The target is a bacterial polysaccharide deacetylase.

Target sequence: MNFTYGEYIKLIDLLKEKNYHFCSYLDCDRYNKSVIFRHDIDTSLDKALDIARLEHKNNISSTFFVLLSTDFYNIFSKKSNDIIKDIISLGHQIGLHFDEKSYPINNVKDLEYYIKKEISVLECAVGKKIQVVSMHRPSKWILENDVQFDGIINSYSKKYFSDFKYLSDSRMHWREDVIGIIKSELYNKLHILTHPFWYSEKEETMGEKLTKFIDRAKVERYYNLKDNIRDLNDVINEGDIV

Starting binder sequence: SSSDKVLSSEQNRLWLIALIQAEQEGNDKLVDALYELRKKSNSEDFDDNLEDILDEFSAEGEIDSWYQDLLASFLASQ

Folding the sequences together gives this model.
């Protein structure tokens, strides 16, 4: 399976053809055949919104995990906040994507404390209850233990990694035959991670995707400066940037 | 592979934990070995095959002791 929107739609259609119900972490137990579609927004909210719109057009919903401690987007900026609210309005769930390395965590109580703090901030930003967390880079301790949080679903808990068949496009690569596994129907419960950043209209290399991301950020930074500095073009030539 | 192997849910989680950590370390050789293990193994030989792979990688200095400790803890719980 390549990383085009056309192949993404075929994946969705195959799951529907095999009678998998698209569920959240909250209602995944309602159906014998269920799929939890989840998306980690590691870099681009714009690419996440593209996937959210594609999924909505194809009558499915999924869970989008949002970072607070990232340099790539700020959930309190008008643009970022509007994108997240648009994703919600399309029927999707929002979860917290938590980076353990941002904090001095020495035990599970520290971990739960910082997760709850970040969830509180995210809830304030988007006006919705946030009930699920995923780990940006799970520690060995999180991986080897079945960690439970009070009132918060841990997407790395044993339920979602033992009882559900985990499938991931991590590192822009499907290491398992995701299409063959779905067609086999051997697994009634699927936990599928896709990264919105990988997908595009036409197949692109990682270098092309990263270059486009950098080029767009340069242009966006220029226009953000232009909104804040009168006569910016007197100091920096727009033609050199755009 | 010619067939999907049905591992126990505990074996499946063990494989996933090892795989996720290997990915985070950028250990591409171990990642490939774990996928090959999954294709070749059934529930009866998975534990022994995993031990053989982890022993080989440890002997070459390509992993730390966490992976073998993880397997040992799993085996003790069976």
């Amino acid at each position: 399976m390549n990383f085009t929107y056309g192949e993404y739609i075929k994946l969705i259609d195959l799951l529907k053809e095999k009678n998998y119900h698209f569920c959240s972490y909250l209602d995944c137990d309602r159906y014998n055949k269920s799929v939890i579609f989840r998306h980690d927004i590691d870099t681009s909210l714009d690419k996440a919104l593209d996937i959210a719109r594609l999924e909505h057009k194809n009558n499915i919903s999924s869970t989008f995990f949002v970072l607070l401690s990232t340099d790539f987007y700020n959930i309190f900026s008008k643009k970022s906040n509007d994108i997240i609210k648009d994703i919600i309005s399309l029927g999707h769930q929002i979860g917290l994507h938590f980076d353990e390395k941002s904090y001095p965590i020495n035990n599970v109580k520290d971990l739960e404390y910082y997760i709850k703090k970040e969830i509180s901030v995210l809830e304030c930003a988007v006006g919705k209850k946030i009930q699920v967390v995923s780990m940006h880079r799970p520690s060995k301790w999180i991986l080897e233990n079945d960690v439970q949080f009070d009132g918060i679903i841990n997407s790395y808990s044993k339920k979602y990694f033992s009882d559900f068949k985990y499938l991931s496009d991590s590192r822009m690569h499907w290491r398992e035959d995701v299409i063959g596994i779905i067609k086999s129907e051997l697994y009634n419960k699927l936990h599928i991670l896709t990264h919105p950043f990988w997908y595009s209209e036409k197949e692109e290399t990682m270098g092309e995707k990263l270059t486009k991301f950098i080029d767009r950020a340069k242009v966006e930074r220029y226009y953000n400066l232009k909104d804040n500095i009168r006569d910016l073009n007197d100091v920096i030539n727009e033609g050199d940037i755009v | 592979s010619s067939s999907d192997k049905v591992l126990s849910s505990e074996q499946n989680r063990l494989w996933l934990i090892a795989l996720i950590q290997a990915e985070q370390e950028g250990n591409d050789k171990l990642v490939d070995a774990l996928y090959e293990l999954r294709k070749k193994s059934n529930s009866e030989d998975f534990d022994d095959n995993l031990e053989d792979i982890l022993d080989e990688f440890s002997a070459e200095g390509e992993i730390d002791s966490w992976y073998q400790d993880l397997l040992a803890s799993f085996l003790a719980s069976q």

All structures here were modeled, and every effect on binding is a prediction, not a measurement.

## Variant 1

Glu25Asp was predicted to be neutral for affinity. Glu25, in the binder's first helix, had only grazed target Lys140, and the shorter aspartate made no steady contact. Little seemed to depend on this position, and the starting design was retained.

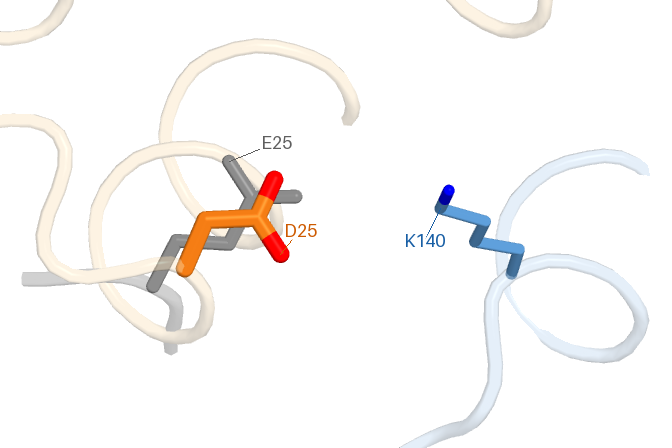
Glu25Asp near target Lys140, with the old side chain in gray, the new one in orange and the target in blue. Only one of the repeated predictions is pictured each time, with dashes for its possible hydrogen bonds; the discussion ignores those that don't recur across predictions.

## Variant 2

Asp4Trp, Gln21Asp, Val31Tyr and Trp66Tyr together appeared to leave modeled binding unchanged. Trp4 reached target Glu176 and Asp177, and Tyr31 reached target His173, both from previously idle positions. Asp21 turned packing against target Lys140 into a salt bridge, but binder Asp64 lost its own bridge to that lysine, perhaps an even trade. Tyr66 reproduced the tryptophan's contacts with target Lys140 and Glu144. None of these substitutions was kept.

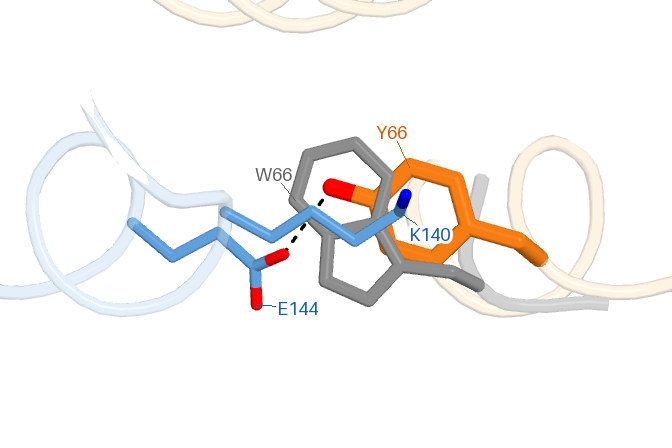
Trp66Tyr beside target Lys140 and Glu144.

## Variant 3

After Trp66Arg and Tyr67Asp, the binder was predicted to hold the target more loosely than the best design so far. Trp66, in the fourth helix, had packed against target Lys140 and Glu144 and hydrogen-bonded to the glutamate. Arg66 instead lay near target Lys101, a potentially repulsive pairing. Position 67 had no steady contact in either form. The pose shifted and binder Asp64 lost its salt bridge, but this variant could not separate the effects of the two substitutions.

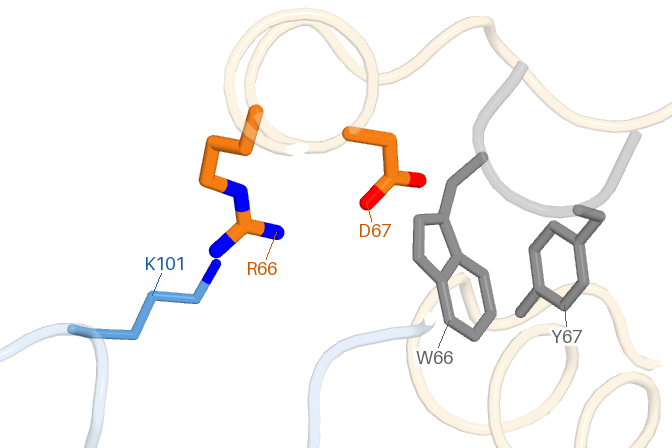
Trp66Arg and Tyr67Asp with target Lys101, the old binder laid onto the new pose.

## Variant 4

Introducing Arg13Gln, Ile20Leu, Glu23Arg and Tyr35Phe made a far weaker predicted binder, with no reliable placement on the target. All four original residues had been at the interface: Arg13 against target Lys158, Phe161 and Ser162, Ile20 against Leu143 and Phe161, Glu23 against Arg171, and Tyr35 against Arg175. Putting an arginine next to target Arg171 was a plausible liability, though any of the substitutions could have contributed.

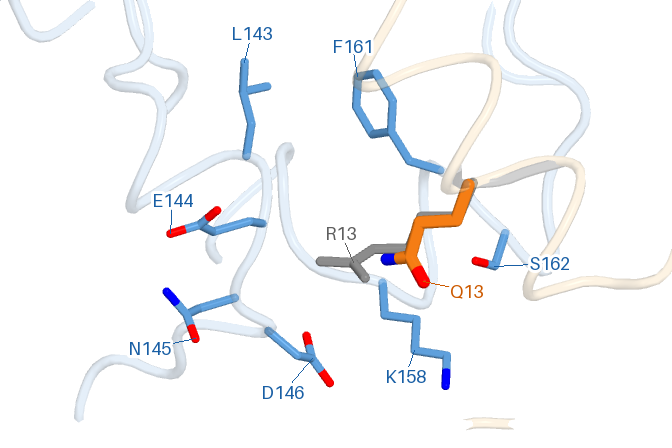
Arg13Gln laid onto the earlier design's pose, with target Leu143, Lys158, Phe161 and Ser162 among the residues shown.

## Variant 5

With Tyr67Asp alone, predicted binding got worse. Neither side chain touched the target steadily, yet the pose moved, binder Trp66 lost its hydrogen bond to target Glu144, and binder Asp64 lost its bridge to target Lys140. The tyrosine may have supported the binder's own fold, holding these neighbors in place. This substitution could therefore have accounted for the loss in variant 3 without help from Trp66Arg.

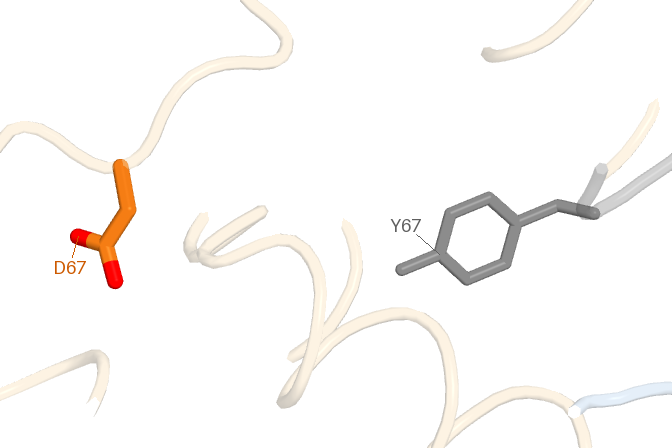
Tyr67Asp, with the old binder laid onto the new pose and no target residue close enough to draw.

## Variant 6

The combination of Ile17Val, Glu23Asp, Gln24Asn and Tyr35His was computed to reduce affinity. Asp23 formed salt bridges with target Arg171 and Arg175, Asn24 and His35 hydrogen-bonded to Arg175, and Val17 packed against target Leu143 and Phe161. However, the pose shifted, position 24 lost its hydrogen bond to the backbone of target Pro138, and binder Ile20 left target Leu143. The new polar contacts apparently did not make up for the disturbed seating of the first helix.

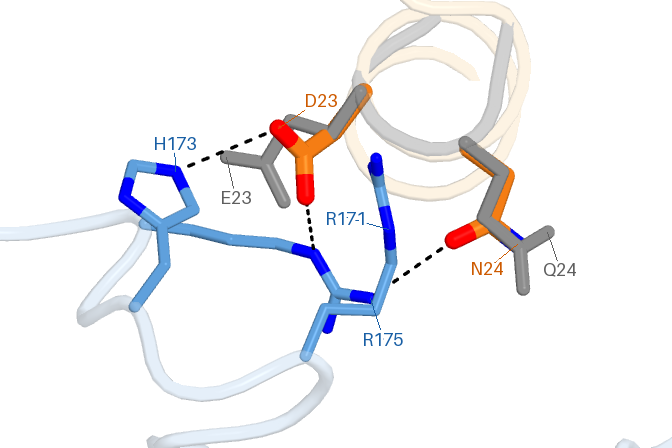
Glu23Asp and Gln24Asn with target Arg171, His173 and Arg175, the old binder laid onto the new pose.

## Variant 7

In the models, Gln24Glu appeared to compromise binding. Gln24 had packed against target Arg137 and hydrogen-bonded to the backbone of Pro138. Glu24 gave up both for a salt bridge with target Lys101. A glutamine amide can donate a hydrogen bond to a backbone carbonyl, whereas a charged glutamate cannot, which probably explained why such a similar shape fared worse.

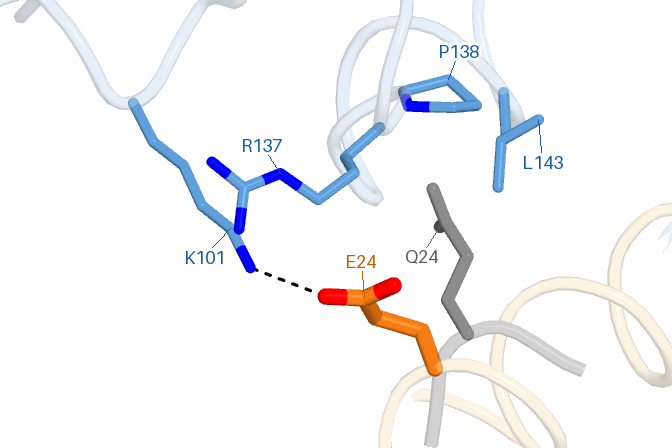
Gln24Glu among target Lys101, Arg137, Pro138 and Leu143.

## Variant 8

After Ser9Pro, the binder's predicted grip was about as tight as that of the best design so far. Proline still packed against target Ser162 but lost the serine's backbone hydrogen bond to it. That bond seemed dispensable, and proline is often tolerated near the start of a helix, as here. The substitution was not carried forward.

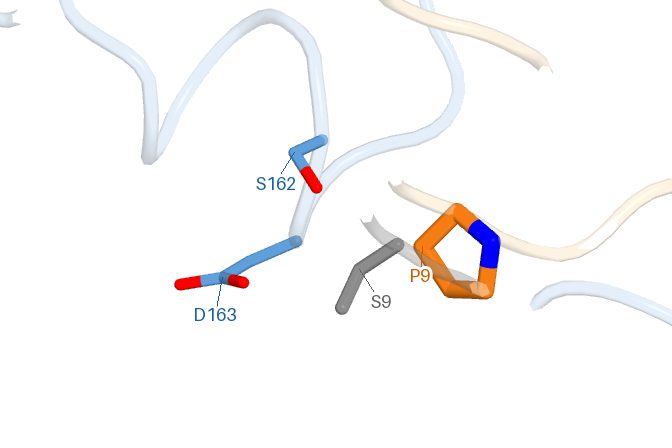
Ser9Pro beside target Ser162 and Asp163.

## Variant 9

Swapping in Glu25Leu and Leu70Val left a much weaker predicted binder that could not be placed with confidence. Glu25 had only brushed target Lys140, and Leu70 had only brushed target Glu144, so lost contacts did not explain the result. Valine favors helices less than leucine does and may have unsettled the fourth helix, but it was not tested alone.

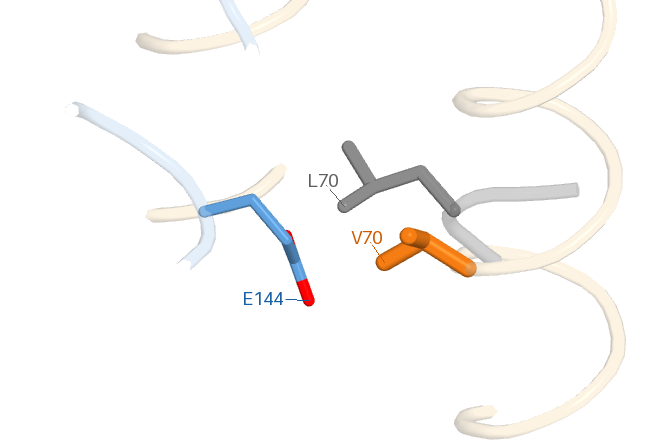
Leu70Val near target Glu144.

## Variant 10

With Asn12Tyr, Gln21Trp, Tyr35Gln and Trp66Glu, predicted binding got far worse. Tyr12 reached much further than the asparagine, packing against target Ser162 and Lys165 and hydrogen-bonding to Glu176 and the backbone of Tyr166. Trp21 lay against target Lys140 and Glu144, Gln35 bonded to the backbone of target Arg175, and Glu66 paired with Lys140. These plausible contacts did not account for the drop, although the aromatic packing of binder Tyr35 and Trp66 was gone.

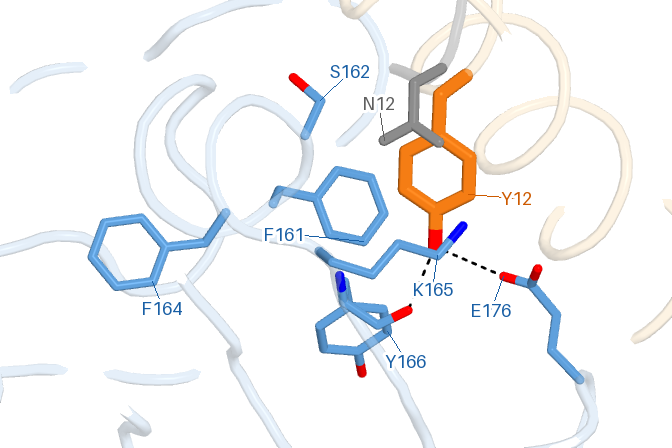
Asn12Tyr with target Phe161, Ser162, Phe164, Lys165, Tyr166 and Glu176.

## Variant 11

Lys5Val, Arg13Trp, Leu19Tyr and Tyr35Val were together predicted to enhance affinity. Trp13 gave up the arginine's hydrogen bond to the backbone of target Leu143, but kept the packing against Lys158, Phe161 and Ser162 and extended it to Glu144, Asn145 and Asp146. A broad, uncharged ring plausibly suited this patch better than a positive charge beside Lys158.

Tyr19 packed against target Arg175, taking over from binder Tyr35, while Val35 met target Glu176. Val5 lightly touched target Leu186 and Tyr187, and neighboring binder Asp4 gained bonds to target Lys165 and Tyr187, though it also came near the like-charged Glu176. No substitution could be credited alone, and all four entered the best design so far.

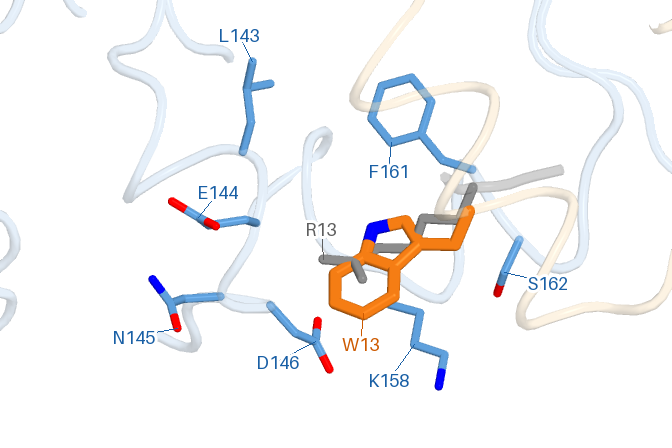
Arg13Trp against target Leu143 through Asp146, Lys158, Phe161 and Ser162.

## Variant 12

Ser3Val appeared to boost modeled binding. Ser3, in the binder's N-terminal loop, had hardly reached target Ser184. Valine packed against target Asp177, Gly180 and Ile181. A small nonpolar side chain probably fitted well here because the glycine left room and the isoleucine offered a hydrophobic partner. The substitution was carried forward.

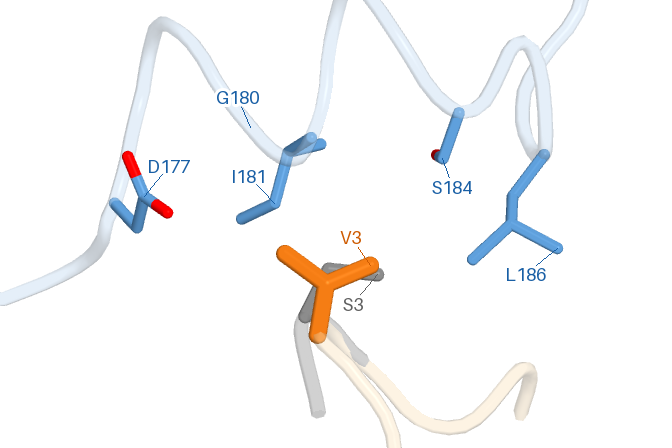
Ser3Val with target Asp177, Gly180, Ile181, Ser184 and Leu186.

## Variant 13

After Ser9Ala, Glu10Phe, Ile20Met and Leu70Ala, the binder was predicted to hold on far more loosely, and no dependable pose emerged. The substitutions removed the side chain of Ser9, which had hydrogen-bonded to target Ser162 and Asp163, and the salt bridge from Glu10 to target Lys158. They also put a flexible methionine where Ile20 had fitted against target Leu143 and Phe161, and trimmed Leu70. The cause could not be narrowed further.

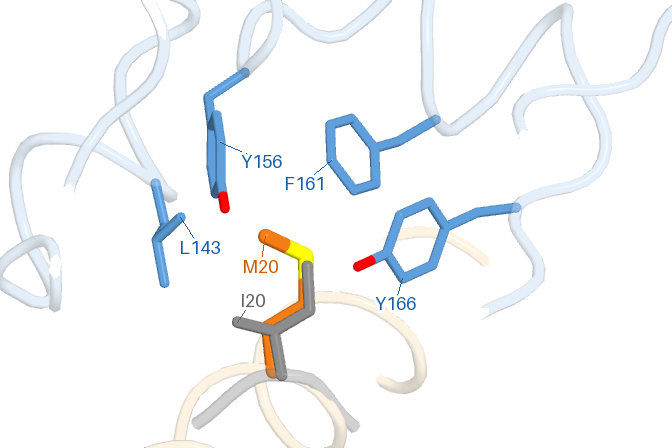
Ile20Met with target Leu143, Tyr156, Phe161 and Tyr166.

## Variant 14

Bringing in Trp13Lys, Tyr19Trp, Gln24Tyr and Asp28Gln produced a far weaker predicted binder, again without a trustworthy pose. Trp13's broad packing surface, Gln24's amide at target Pro138 and Asp28's charge beside target Arg171 and Arg175 all went at once, and the ring against Arg175 at position 19 grew larger. Any of these changes might have been costly.

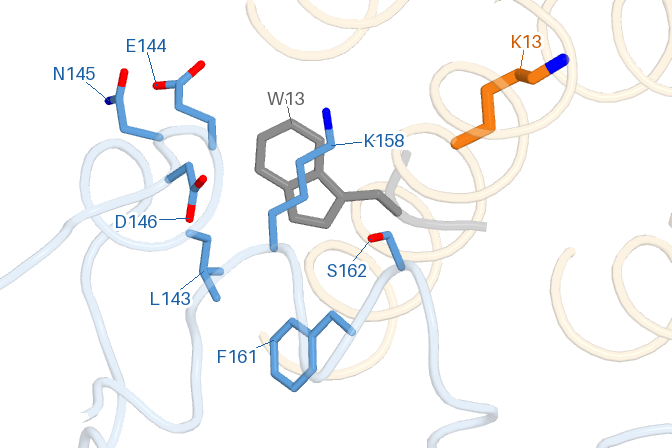
Trp13Lys laid onto the earlier design's pose, with target Glu144, Lys158, Phe161 and Ser162 among the residues shown.

## Variant 15

With Leu16Thr and Glu23Asp, predicted binding got better. Thr16 kept the leucine's packing against target Phe161 and Tyr166. Glu23 had bridged target Arg171 and Arg175, whereas Asp23 kept the Arg171 bridge and added hydrogen bonds to Ser170 and, through the backbone, to Arg171. Binder Trp13 also gained a backbone-to-backbone hydrogen bond with target Phe161.

The smaller side chains may have let the helix settle closer. Glu23Asp had also been part of the weaker variant 6, so its value may have depended on context. Both substitutions joined the best design so far.

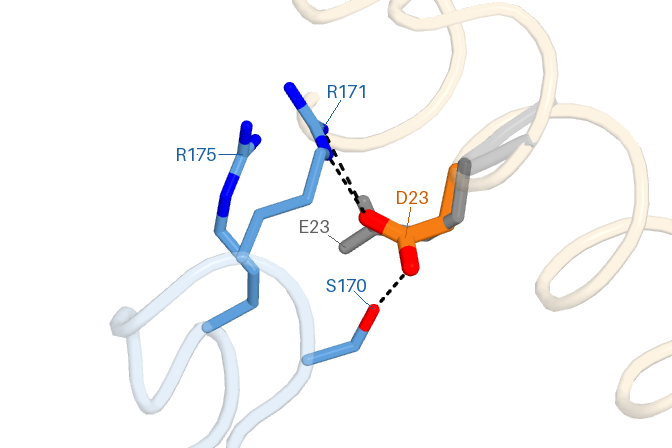
Glu23Asp with target Ser170, Arg171 and Arg175.

## Variant 16

Asp4Glu with Trp66Glu was computed to reduce affinity. Glu4 kept the aspartate's contacts with target Lys165, Ile181 and Tyr187, but binder Val5 and Val6 lost theirs with Tyr187. Glu66 exchanged the tryptophan's packing and hydrogen bond for a like-charge encounter with target Glu144. Either a displaced loop or the missing ring could have caused the loss.

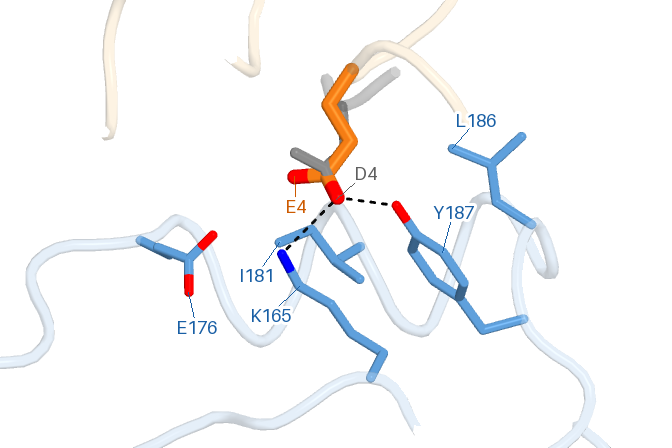
Asp4Glu with target Lys165, Glu176, Ile181, Leu186 and Tyr187.

## Variant 17

Asp28Met, Asp32Glu, Arg38Lys and Leu70Ala appeared to compromise modeled binding severely. In the second helix, Met28 only packed against target Arg171 and Glu32 made no steady contact, so the aspartates' salt bridges to Arg171 and Arg175 vanished. Lys38 gained a bridge to target Glu176 but lost the hydrogen bond to Tyr187, and the binder's N-terminal loop shed contacts too. Ala70 no longer reached the target. Losing the acidic partners of the arginines was a likely contributor, though not an isolated one.

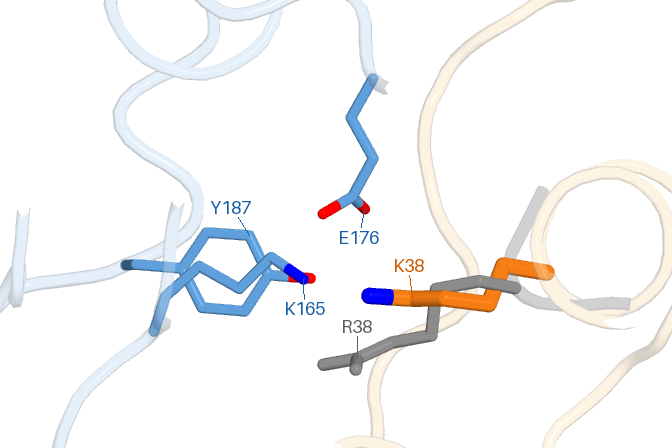
Arg38Lys with target Lys165, Glu176 and Tyr187.

## Variant 18

After Trp66Tyr and Leu70Glu, the binder was predicted to hold on more loosely than the best design so far. Tyr66 made none of the tryptophan's contacts, Glu70 merely grazed target Trp141, and binder Asp64 lost its bridge to target Lys140. Since tyrosine had preserved the contacts of position 66 in variant 2, the charge at position 70 may have disturbed the fourth helix. Neither substitution was kept.

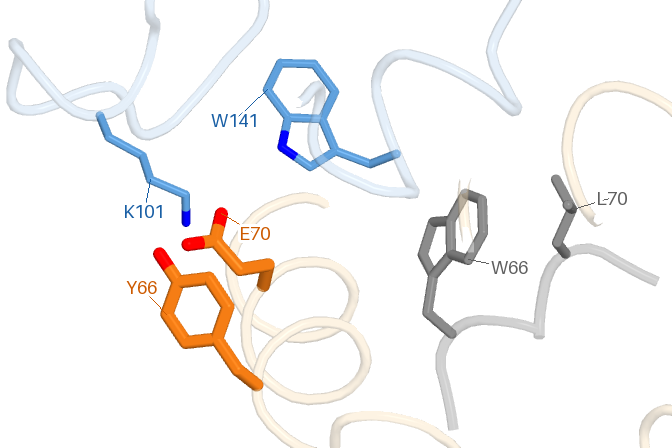
Trp66Tyr and Leu70Glu with target Lys101 and Trp141, the old binder laid onto the new pose.

## The final design and what the target favors

The best design overall was variant 15, which carried Ser3Val, Lys5Val, Arg13Trp, Leu16Thr, Leu19Tyr, Glu23Asp and Tyr35Val. It was predicted to bind far better than the starting design, with a confidently modeled interface.

Final binder sequence: SSVDVVLSSEQNWLWTIAYIQADQEGNDKLVDALVELRKKSNSEDFDDNLEDILDEFSAEGEIDSWYQDLLASFLASQ

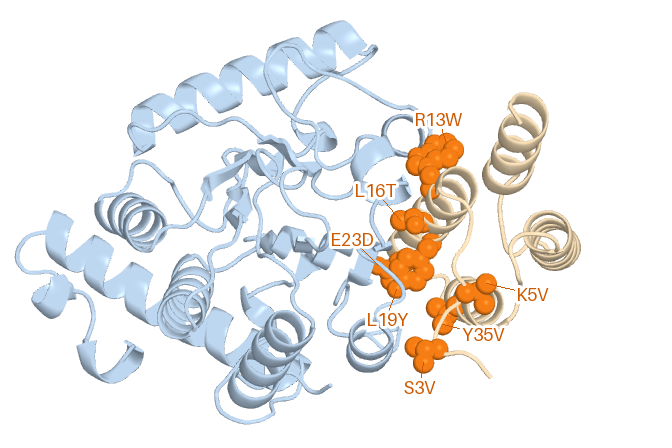
The final complex, with the target in pale blue, the binder in pale orange and the side chains that differ from the start as orange spheres.

The predictions favored a first helix seated on target Leu143, Phe161 and Tyr166, with a large aromatic at binder position 13 and compact, branched side chains at 16, 17 and 20. Position 24 suited a glutamine that could bond to the backbone of target Pro138. Target Arg171 and Arg175 were best met by aspartates at binder positions 23, 28 and 32, with Tyr19 against Arg175.

At the edges, the models favored a small hydrophobic residue at binder position 3 against target Gly180 and Ile181, Asp4 paired with target Lys165, and an aromatic at binder position 66 against target Lys140 and Glu144. Only the preferences at positions 3, 24 and 67 rested on single substitutions that changed the outcome, while the rest were inferred from contacts and combinations.

The predictions argued against acids at binder positions 24 and 67 and, less directly, against a charge at 66 or a positive charge facing the target's arginines. Every variant that replaced binder Leu70 was also predicted to be weaker, so both it and Tyr67 seemed worth preserving despite making little or no contact with the target.